User: What surface does the binder cover on this target, an XRE family transcriptional regulator from Desulfuromonadia?

Target sequence: MTRNSLSKEGLPTPAQQAVEVLGRNIRIARKRRGWSLDEMAGSMLVTRKTLSRLENGDPAVGLSVLAAALHVLNMTDDLKKVATPESDSVGMFYEKQRLPRRVGKKKTSADDLDF

Starting binder, an 82-residue minibinder: MSEELYEEFKRLAREASRLDDEEGPEDELESLIRRLKAFERRLRRGLRENPEEASLYRYAISNAREFIREMEAVLRRKRARQ

Backbone model:
Amino acid sequence: MTRNSLSKEGLPTPAQQAVEVLGRNIRIARKRRGWSLDEMAGSMLVTRKTLSRLENGDPAVGLSVLAAALHVLNMTDDLKKVATPESDSVGMFYEKQRLPRRVGKKKTSADDLDF
Amino acid sequence: MSEELYEEFKRLAREASRLDDEEGPEDELESLIRRLKAFERRLRRGLRENPEEASLYRYAISNAREFIREMEAVLRRKRARQ
């Protein structure tokens, strides 16, 4: 990869496609609730154009806008499920290669929850 | 952020969306820009008075400034046509 995330236009195709799917999912959730773009954007405190960009998969839309959309939809738990440590089999493979047998000591209470 | 402040911002946001889609009267647009600017000042006061909600106020302030910028651009286009 280059030194930065490339330009907004340079997003790798699989990533752009995922963002587009996310935008369509949000559109569907809004329509299921019978909300117009104006109604939902107002609840999010953004312009209709900003919400439309999110729904169309514009990767330049900020993370805070995505979080606000999920909040007004009451779907923030979905964001918490993205990239969980237990779903990361590749990362667990690399960690397993590095860890000694006494890994359990690192699983004290500090491991438990926070962020 | 108080429910009253949130509901007022929602009303301003809906007005901005309506005026952006319509070429409505210039005086309504000017009035909205003034109210948005006054509202931004209220949000900045709220940020100072409610540090525990700083993230929420900064989000609202950022969006209020975006609304102002967009409405001022609409106003400039309308004046260029007149």

Expert: The binder's first and third helices cover the target's loop from Leu45 to Thr47, the helices flanking it, and a nearby helical patch at Ser64 and Ala68. All structures and binding effects here are computed predictions, not experimental measurements.

User: The binder's Glu66, in helix 3, hydrogen-bonds to the target's Thr50. Is predicted binding worse or better with Glu66 to Lys?

Expert: Neither; it is about the same, so the starting binder remains the working design. Lys66 finds no lasting partner, and the binder's Asn63 and Phe67 lose contact with the target's Leu45. These losses don't explain the level result.

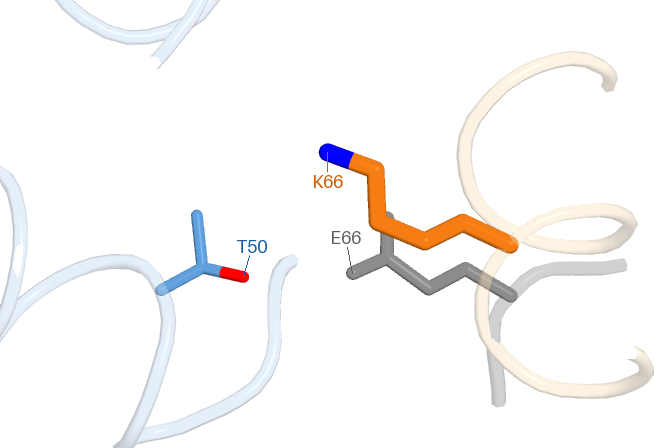
Glu66 to Lys beside the target's Thr50, with the old side chain gray, the new one orange and target residues blue. The close-ups each come from a single predicted structure, whose polar contacts are dashed; the text counts only contacts that most of the models share.

User: The binder's Lys10, in helix 1, rests against the target's Gly42 and Ser43, and its Glu70, in helix 3, against Thr47. Estimate whether Lys10 to Ala with Glu70 to Met improves, impairs or maintains binding.

Expert: The pair likely impairs predicted binding and is dropped. The binder cannot be placed reliably, so the new contacts are unknown, and neither change can be singled out.

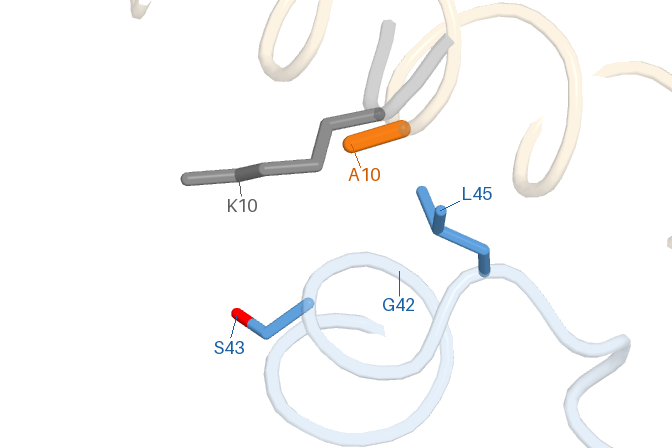
Lys10 to Ala, with the target's Gly42, Ser43 and Leu45.

User: The binder's Asn63, in helix 3, touches the target's Leu45 and hydrogen-bonds to its backbone. Tell me whether Asn63 to Gln affects binding.

Expert: It seems to: predicted binding improves, and Gln63 joins the working design. It still lies against Leu45, without the hydrogen bond, while the binder's Glu66 and Glu70 lose their contacts with the target's Thr50 and Thr47. The longer side chain may fit the loop more comfortably, though the contacts show no clear gain.

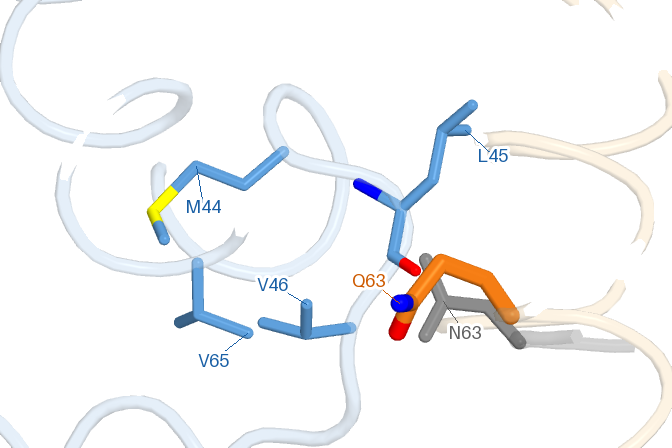
Asn63 to Gln, with the target's Met44, Leu45, Val46 and Val65.

User: The binder's Ser17, in helix 1, hydrogen-bonds to the backbone of the target's Arg48. What is the expected outcome of Ser17 to Asn?

Expert: Improved binding is expected, and the change is kept. Asn17 hydrogen-bonds to the backbone of the target's Val46 and Arg48, lies against Thr47 and Arg48, and bonds to Arg48 through its own backbone too. The target's Lys49 switches its salt bridge from the binder's Asp20 to Glu70. Greater reach probably lets this position engage more of the surface.

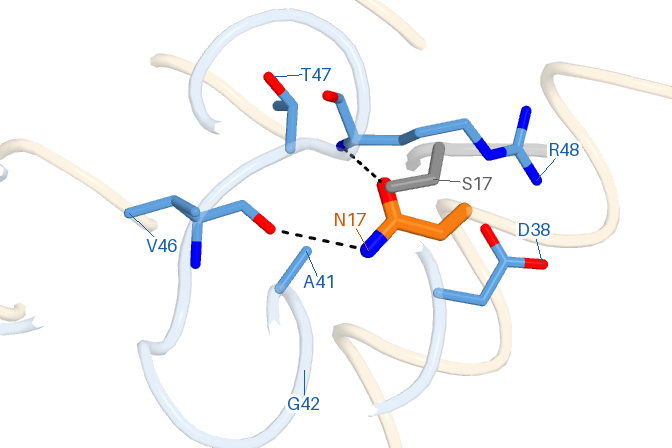
Ser17 to Asn, with target residues including Val46, Thr47 and Arg48.

User: The binder's Glu66 now only grazes the target's Thr47. If this working design acquires Glu66 to Lys, which way would binding move?

Expert: Downward, by prediction, so Glu66 stays. Lys66 again has no stable partner, although the binder's Glu70 gains contact with Thr47. Positive charge may be unwelcome near the target's Arg48 and Lys49, but the same change was neutral earlier, so any such cost depends on its surroundings.

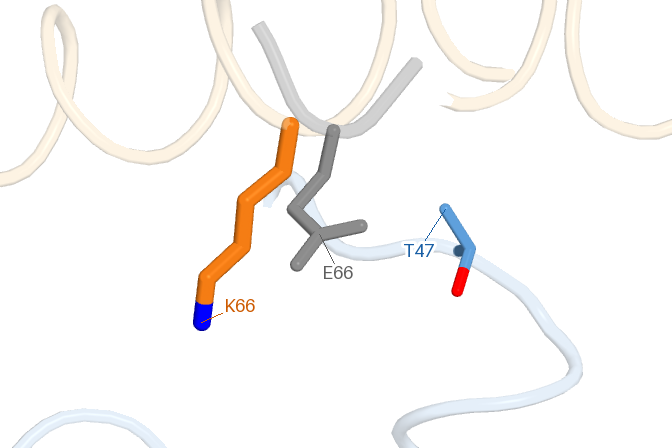
Glu66 to Lys, with the target's Thr47.

User: The binder's Phe9, in helix 1, sits against the target's Leu45. Is predicted binding worse or better with Phe9 to Trp?

Expert: Much worse, and Phe9 stays. Trp9 still meets Leu45, but the binder's Lys10, Asn17 and Phe67 lose contact with the target's Ser43, Thr47 and Leu45, respectively. The bulkier double ring probably pushes both binder helices out of place.

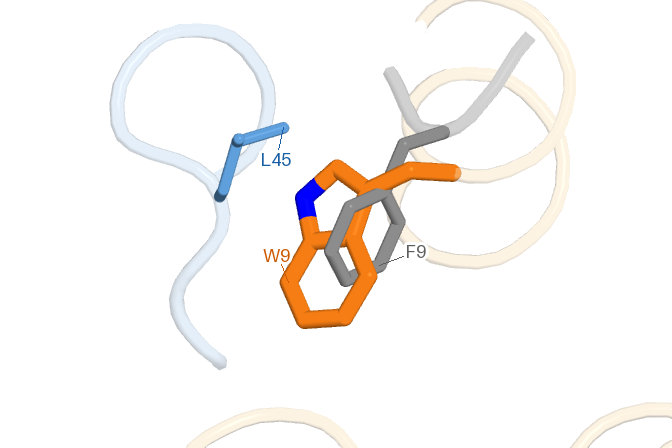
Phe9 to Trp, with the target's Leu45.

User: At that same contact with the target's Leu45, estimate whether Phe9 to Tyr improves, impairs or maintains binding.

Expert: It likely impairs predicted binding and is set aside. Tyr9 keeps the contact, and the binder's Ala13 newly touches the target's Gly42 and Leu45, while its Arg14 meets Gly42. Despite these additions, a hydroxyl may be costly in a greasy spot where it cannot easily hydrogen-bond.

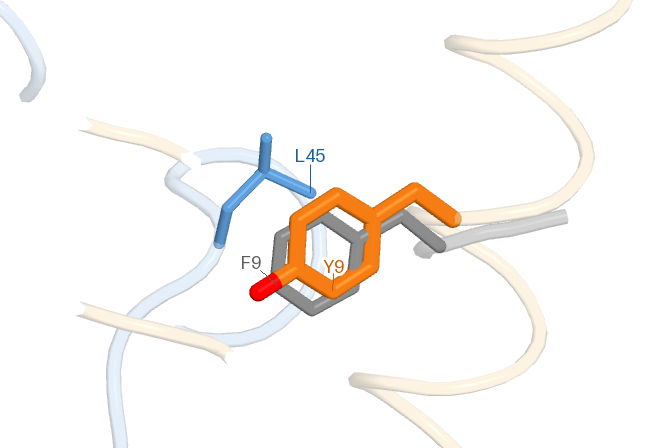
Phe9 to Tyr, with the target's Leu45.

User: The binder's Tyr6, in helix 1, leans on the target's Leu45 and hydrogen-bonds to the Ser43 backbone. Tell me whether Tyr6 to Ser affects binding.

Expert: It seems to: predicted binding weakens sharply, so Tyr6 stays. Ser6 has no lasting hold on the target. The binder's Lys10 picks up Leu45, but its Gln63 loses the target's Val46. Serine has a hydroxyl, yet presumably lacks the length to deliver it or cover Leu45.

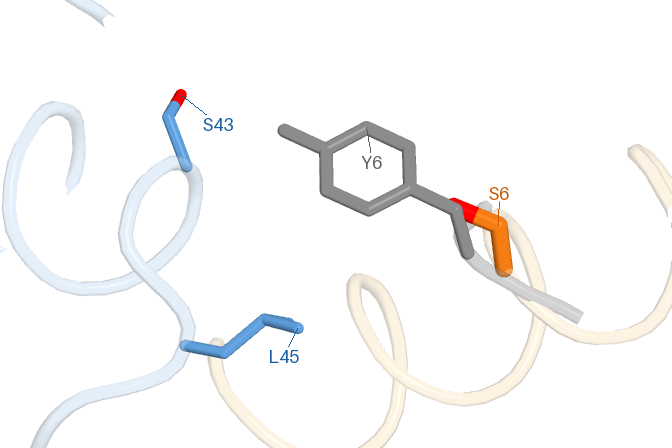
Tyr6 to Ser, with the target's Ser43 and Leu45.

User: The binder's Arg14, in helix 1, just brushes the target's Glu39 and Gly42, while its Leu32, in helix 2, has no regular target contact. What is the expected outcome of Arg14 to Ile with Leu32 to Ala?

Expert: Better binding is expected, and both changes carry forward. Ile14 only skims Gly42, and Ala32 makes no lasting contact. The interface offers no explanation, and neither change can take the credit alone.

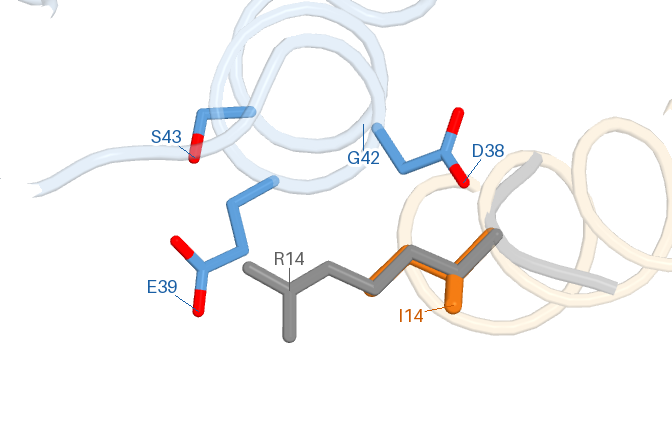
Arg14 to Ile, with the target's Asp38, Glu39, Gly42 and Ser43.

User: The binder's Asn17 touches the target's Thr47 and Arg48 and bonds to the backbone of Val46 and Arg48. If the working design acquires Asn17 to Met, which way would binding move?

Expert: Upward, by prediction, and Met17 is kept. It gives up the side-chain hydrogen bonds but lies across the target's Asp38, Ala41 and Arg48, retaining the bond from its own backbone to Arg48. The binder's Glu70 trades its salt bridge with the target's Lys49 for contact and a hydrogen bond with Thr47. A long, flexible, nonpolar chain probably suits Ala41 and the carbon portions of its charged neighbors.

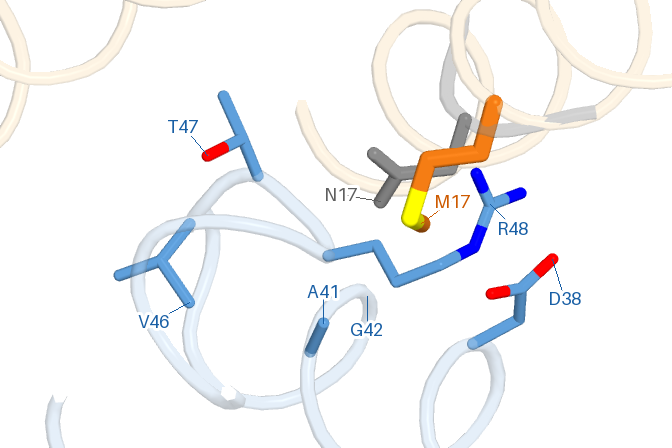
Asn17 to Met, with target residues including Asp38, Ala41 and Arg48.

User: The binder's Phe9 meets the target's Leu45, and its Lys10 meets Gly42 and Ser43. Is predicted binding worse or better with Phe9 to Met plus Lys10 to Ile?

Expert: Far worse, and both are dropped. No dependable bound arrangement emerges, so contacts cannot be read. Losing the ring or introducing a branched side chain could each disturb the fit, but this trial cannot separate them.

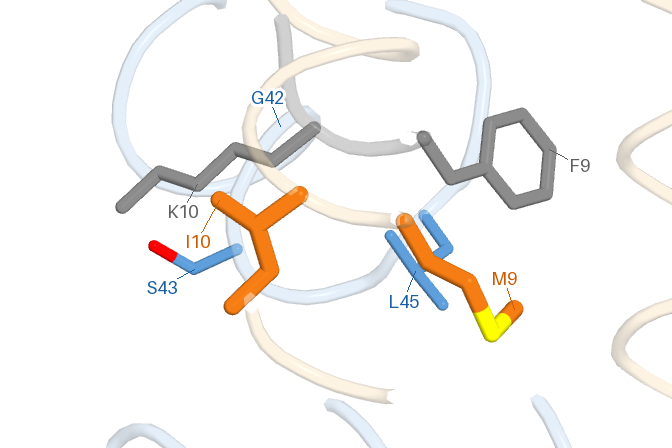
Phe9 to Met and Lys10 to Ile, with the target's Gly42, Ser43 and Leu45.

User: Starting again from the binder's Phe9 against the target's Leu45, estimate whether Phe9 to Leu improves, impairs or maintains binding.

Expert: It likely impairs predicted binding severely, so Phe9 remains. Leu9 still touches Leu45, but the binder's Tyr59 loses the target's Val65, and its Glu70 loses the hydrogen bond to Thr47. With larger, more polar and smaller replacements all faring worse, the site appears to need the shape of a plain phenyl ring.

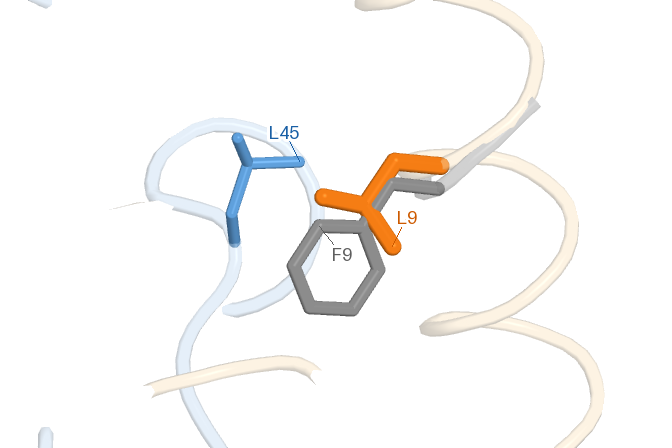
Phe9 to Leu, with the target's Leu45.

User: The binder's Asp21, in helix 1, forms a salt bridge with the target's Arg48 but sits near the like-charged Asp38. Tell me whether Asp21 to Glu affects binding.

Expert: It doesn't appear to in the predictions, and Asp21 stays. Glu21 keeps the bridge and avoids Asp38, while the binder's Glu70 loses its hydrogen bond to the target's Thr47. These effects may cancel.

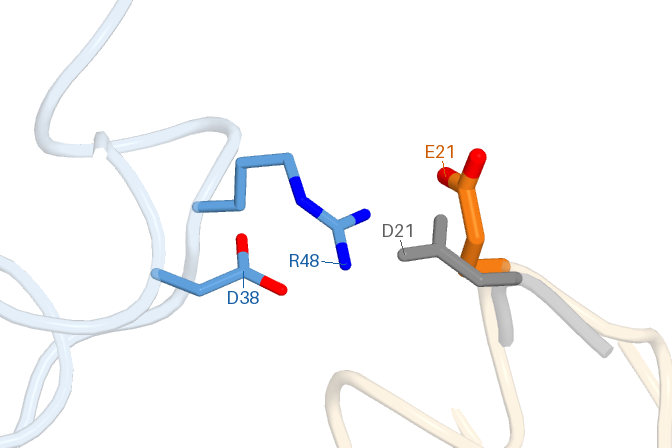
Asp21 to Glu, with the target's Asp38 and Arg48.

User: The binder's Glu70 hydrogen-bonds to the target's Thr47 and rests against it and Lys49. What is the expected outcome of Glu70 to Ala?

Expert: Diminished binding is expected, so Glu70 remains. Ala70 has no persistent target contact. A methyl group probably falls short of this polar edge, and it offers neither a hydrogen bond nor a charge to complement Lys49.

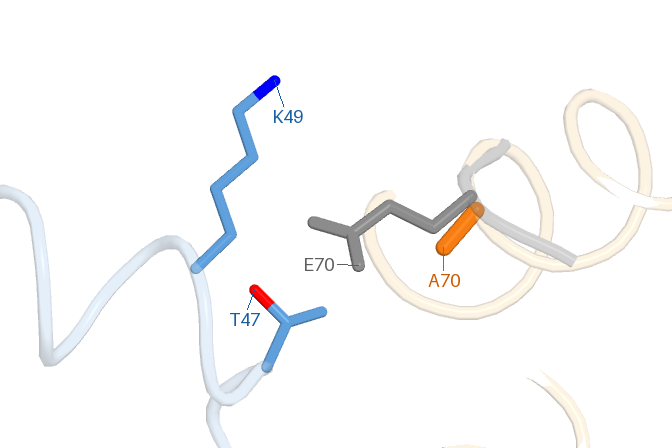
Glu70 to Ala, with the target's Thr47 and Lys49.

User: The binder's Met17 spans the target's Asp38, Ala41 and Arg48. If the working design acquires Met17 to Thr, which way would binding move?

Expert: Steeply downward, by prediction, and Met17 stays. Thr17 touches only Arg48, without the backbone hydrogen bond, and the binder's Asp20 loses its salt bridge to that arginine. Reach seems to matter here, since short serine also did worse than asparagine, and threonine's branching may further strain the helix.

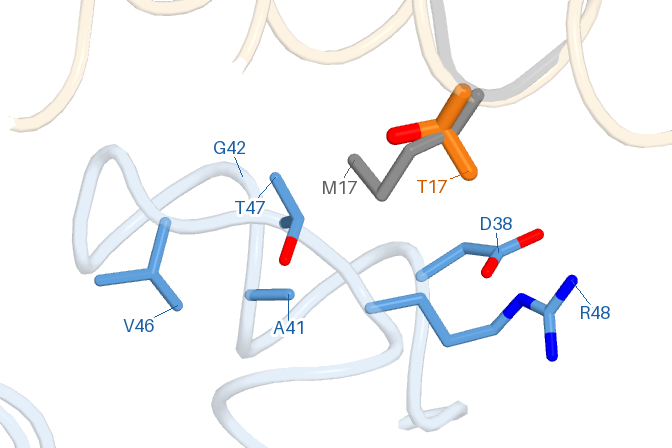
Met17 to Thr, with target residues including Asp38, Ala41 and Arg48.

User: The binder's Tyr6 still covers the target's Leu45 and bonds to the Ser43 backbone. Is predicted binding worse or better with Tyr6 to Ala?

Expert: Much worse, so it is discarded. Ala6 hardly reaches Leu45, the hydrogen bond disappears, and the binder's Tyr59 loses the target's Ala68. As with serine, a small side chain probably leaves a gap.

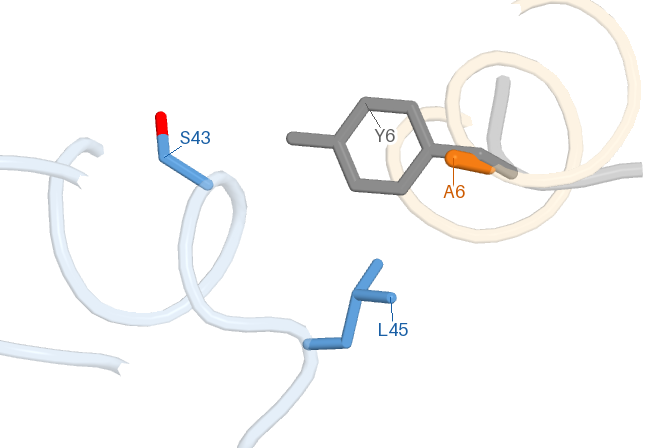
Tyr6 to Ala, with the target's Ser43 and Leu45.

User: With those same contacts to the target's Ser43 and Leu45, estimate whether Tyr6 to His improves, impairs or maintains binding.

Expert: It likely impairs predicted binding, though less than serine or alanine, and Tyr6 stays. His6 lies against Leu45 but makes no bond to Ser43. A ring seems to do part of the job, with tyrosine's far-reaching hydroxyl supplying more.

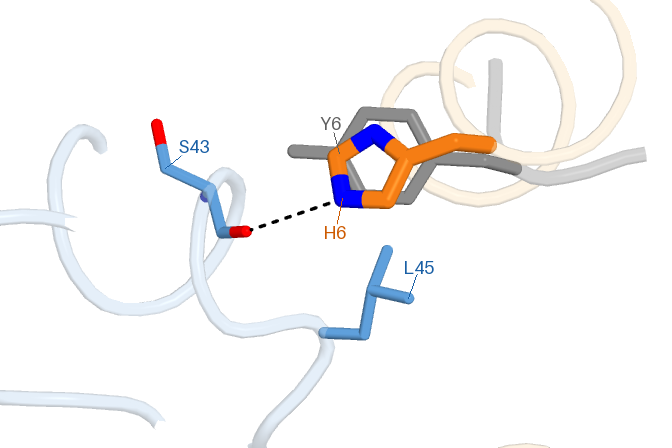
Tyr6 to His, with the target's Ser43 and Leu45.

User: The binder's Asp20, in helix 1, forms a salt bridge with the target's Arg48. Tell me whether Asp20 to Glu affects binding.

Expert: It doesn't appear to in the predictions, so Asp20 stays. Glu20 makes the same bridge, suggesting that the flexible arginine accommodates either length of acid.

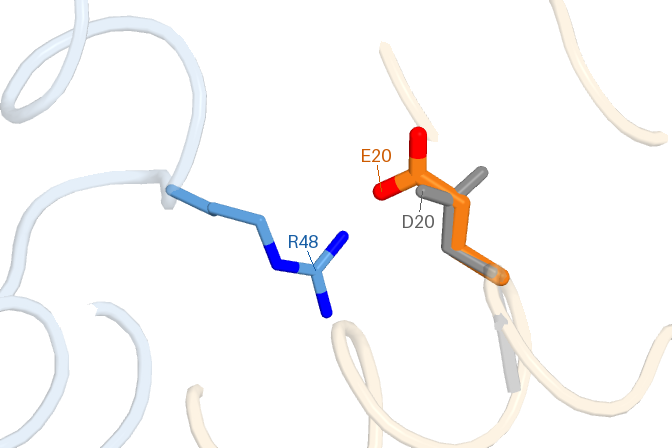
Asp20 to Glu, with the target's Arg48.

User: Which design comes out best overall?

Expert: The one carrying Arg14 to Ile, Ser17 to Met by way of Asn, Leu32 to Ala and Asn63 to Gln. It is predicted to bind far better than the start, with a confidently modelled interface.

Final sequence: MSEELYEEFKRLAIEAMRLDDEEGPEDELESAIRRLKAFERRLRRGLRENPEEASLYRYAISQAREFIREMEAVLRRKRARQ

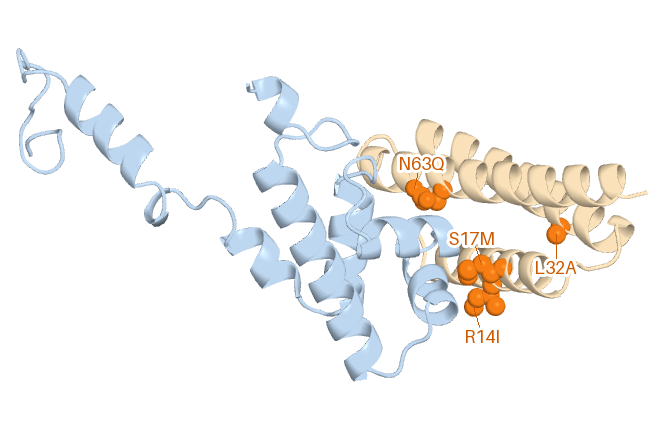
The whole final complex, with the target pale blue, the binder pale orange and side chains that differ from the start as orange spheres.

User: What does this target want from a binder?

Expert: The predictions favor a close fit around the target's Leu45 and its loop. On the binder, that means Phe9's plain ring, Tyr6 with its bond to the target's Ser43 backbone, and Gln over Asn at 63. The binder's Phe67 also covers the loop, and its Tyr59 meets the target's Met44 backbone, Ser64, Val65 and Ala68, though neither was varied. The binder's Lys10 touches the target's Gly42 and Ser43, but was changed only in pairs.

At binder position 17, the predictions favor long, unbranched Met, reaching the target's Asp38, Ala41 and Arg48. Either acid serves at binder positions 20 and 21 opposite Arg48, and Glu70 suits the target's Thr47 and Lys49. They disfavor small side chains at binder positions 6, 17 and 70, His at 6, every replacement tried for Phe9, and Lys at 66 once Gln63 and Asn17 are present.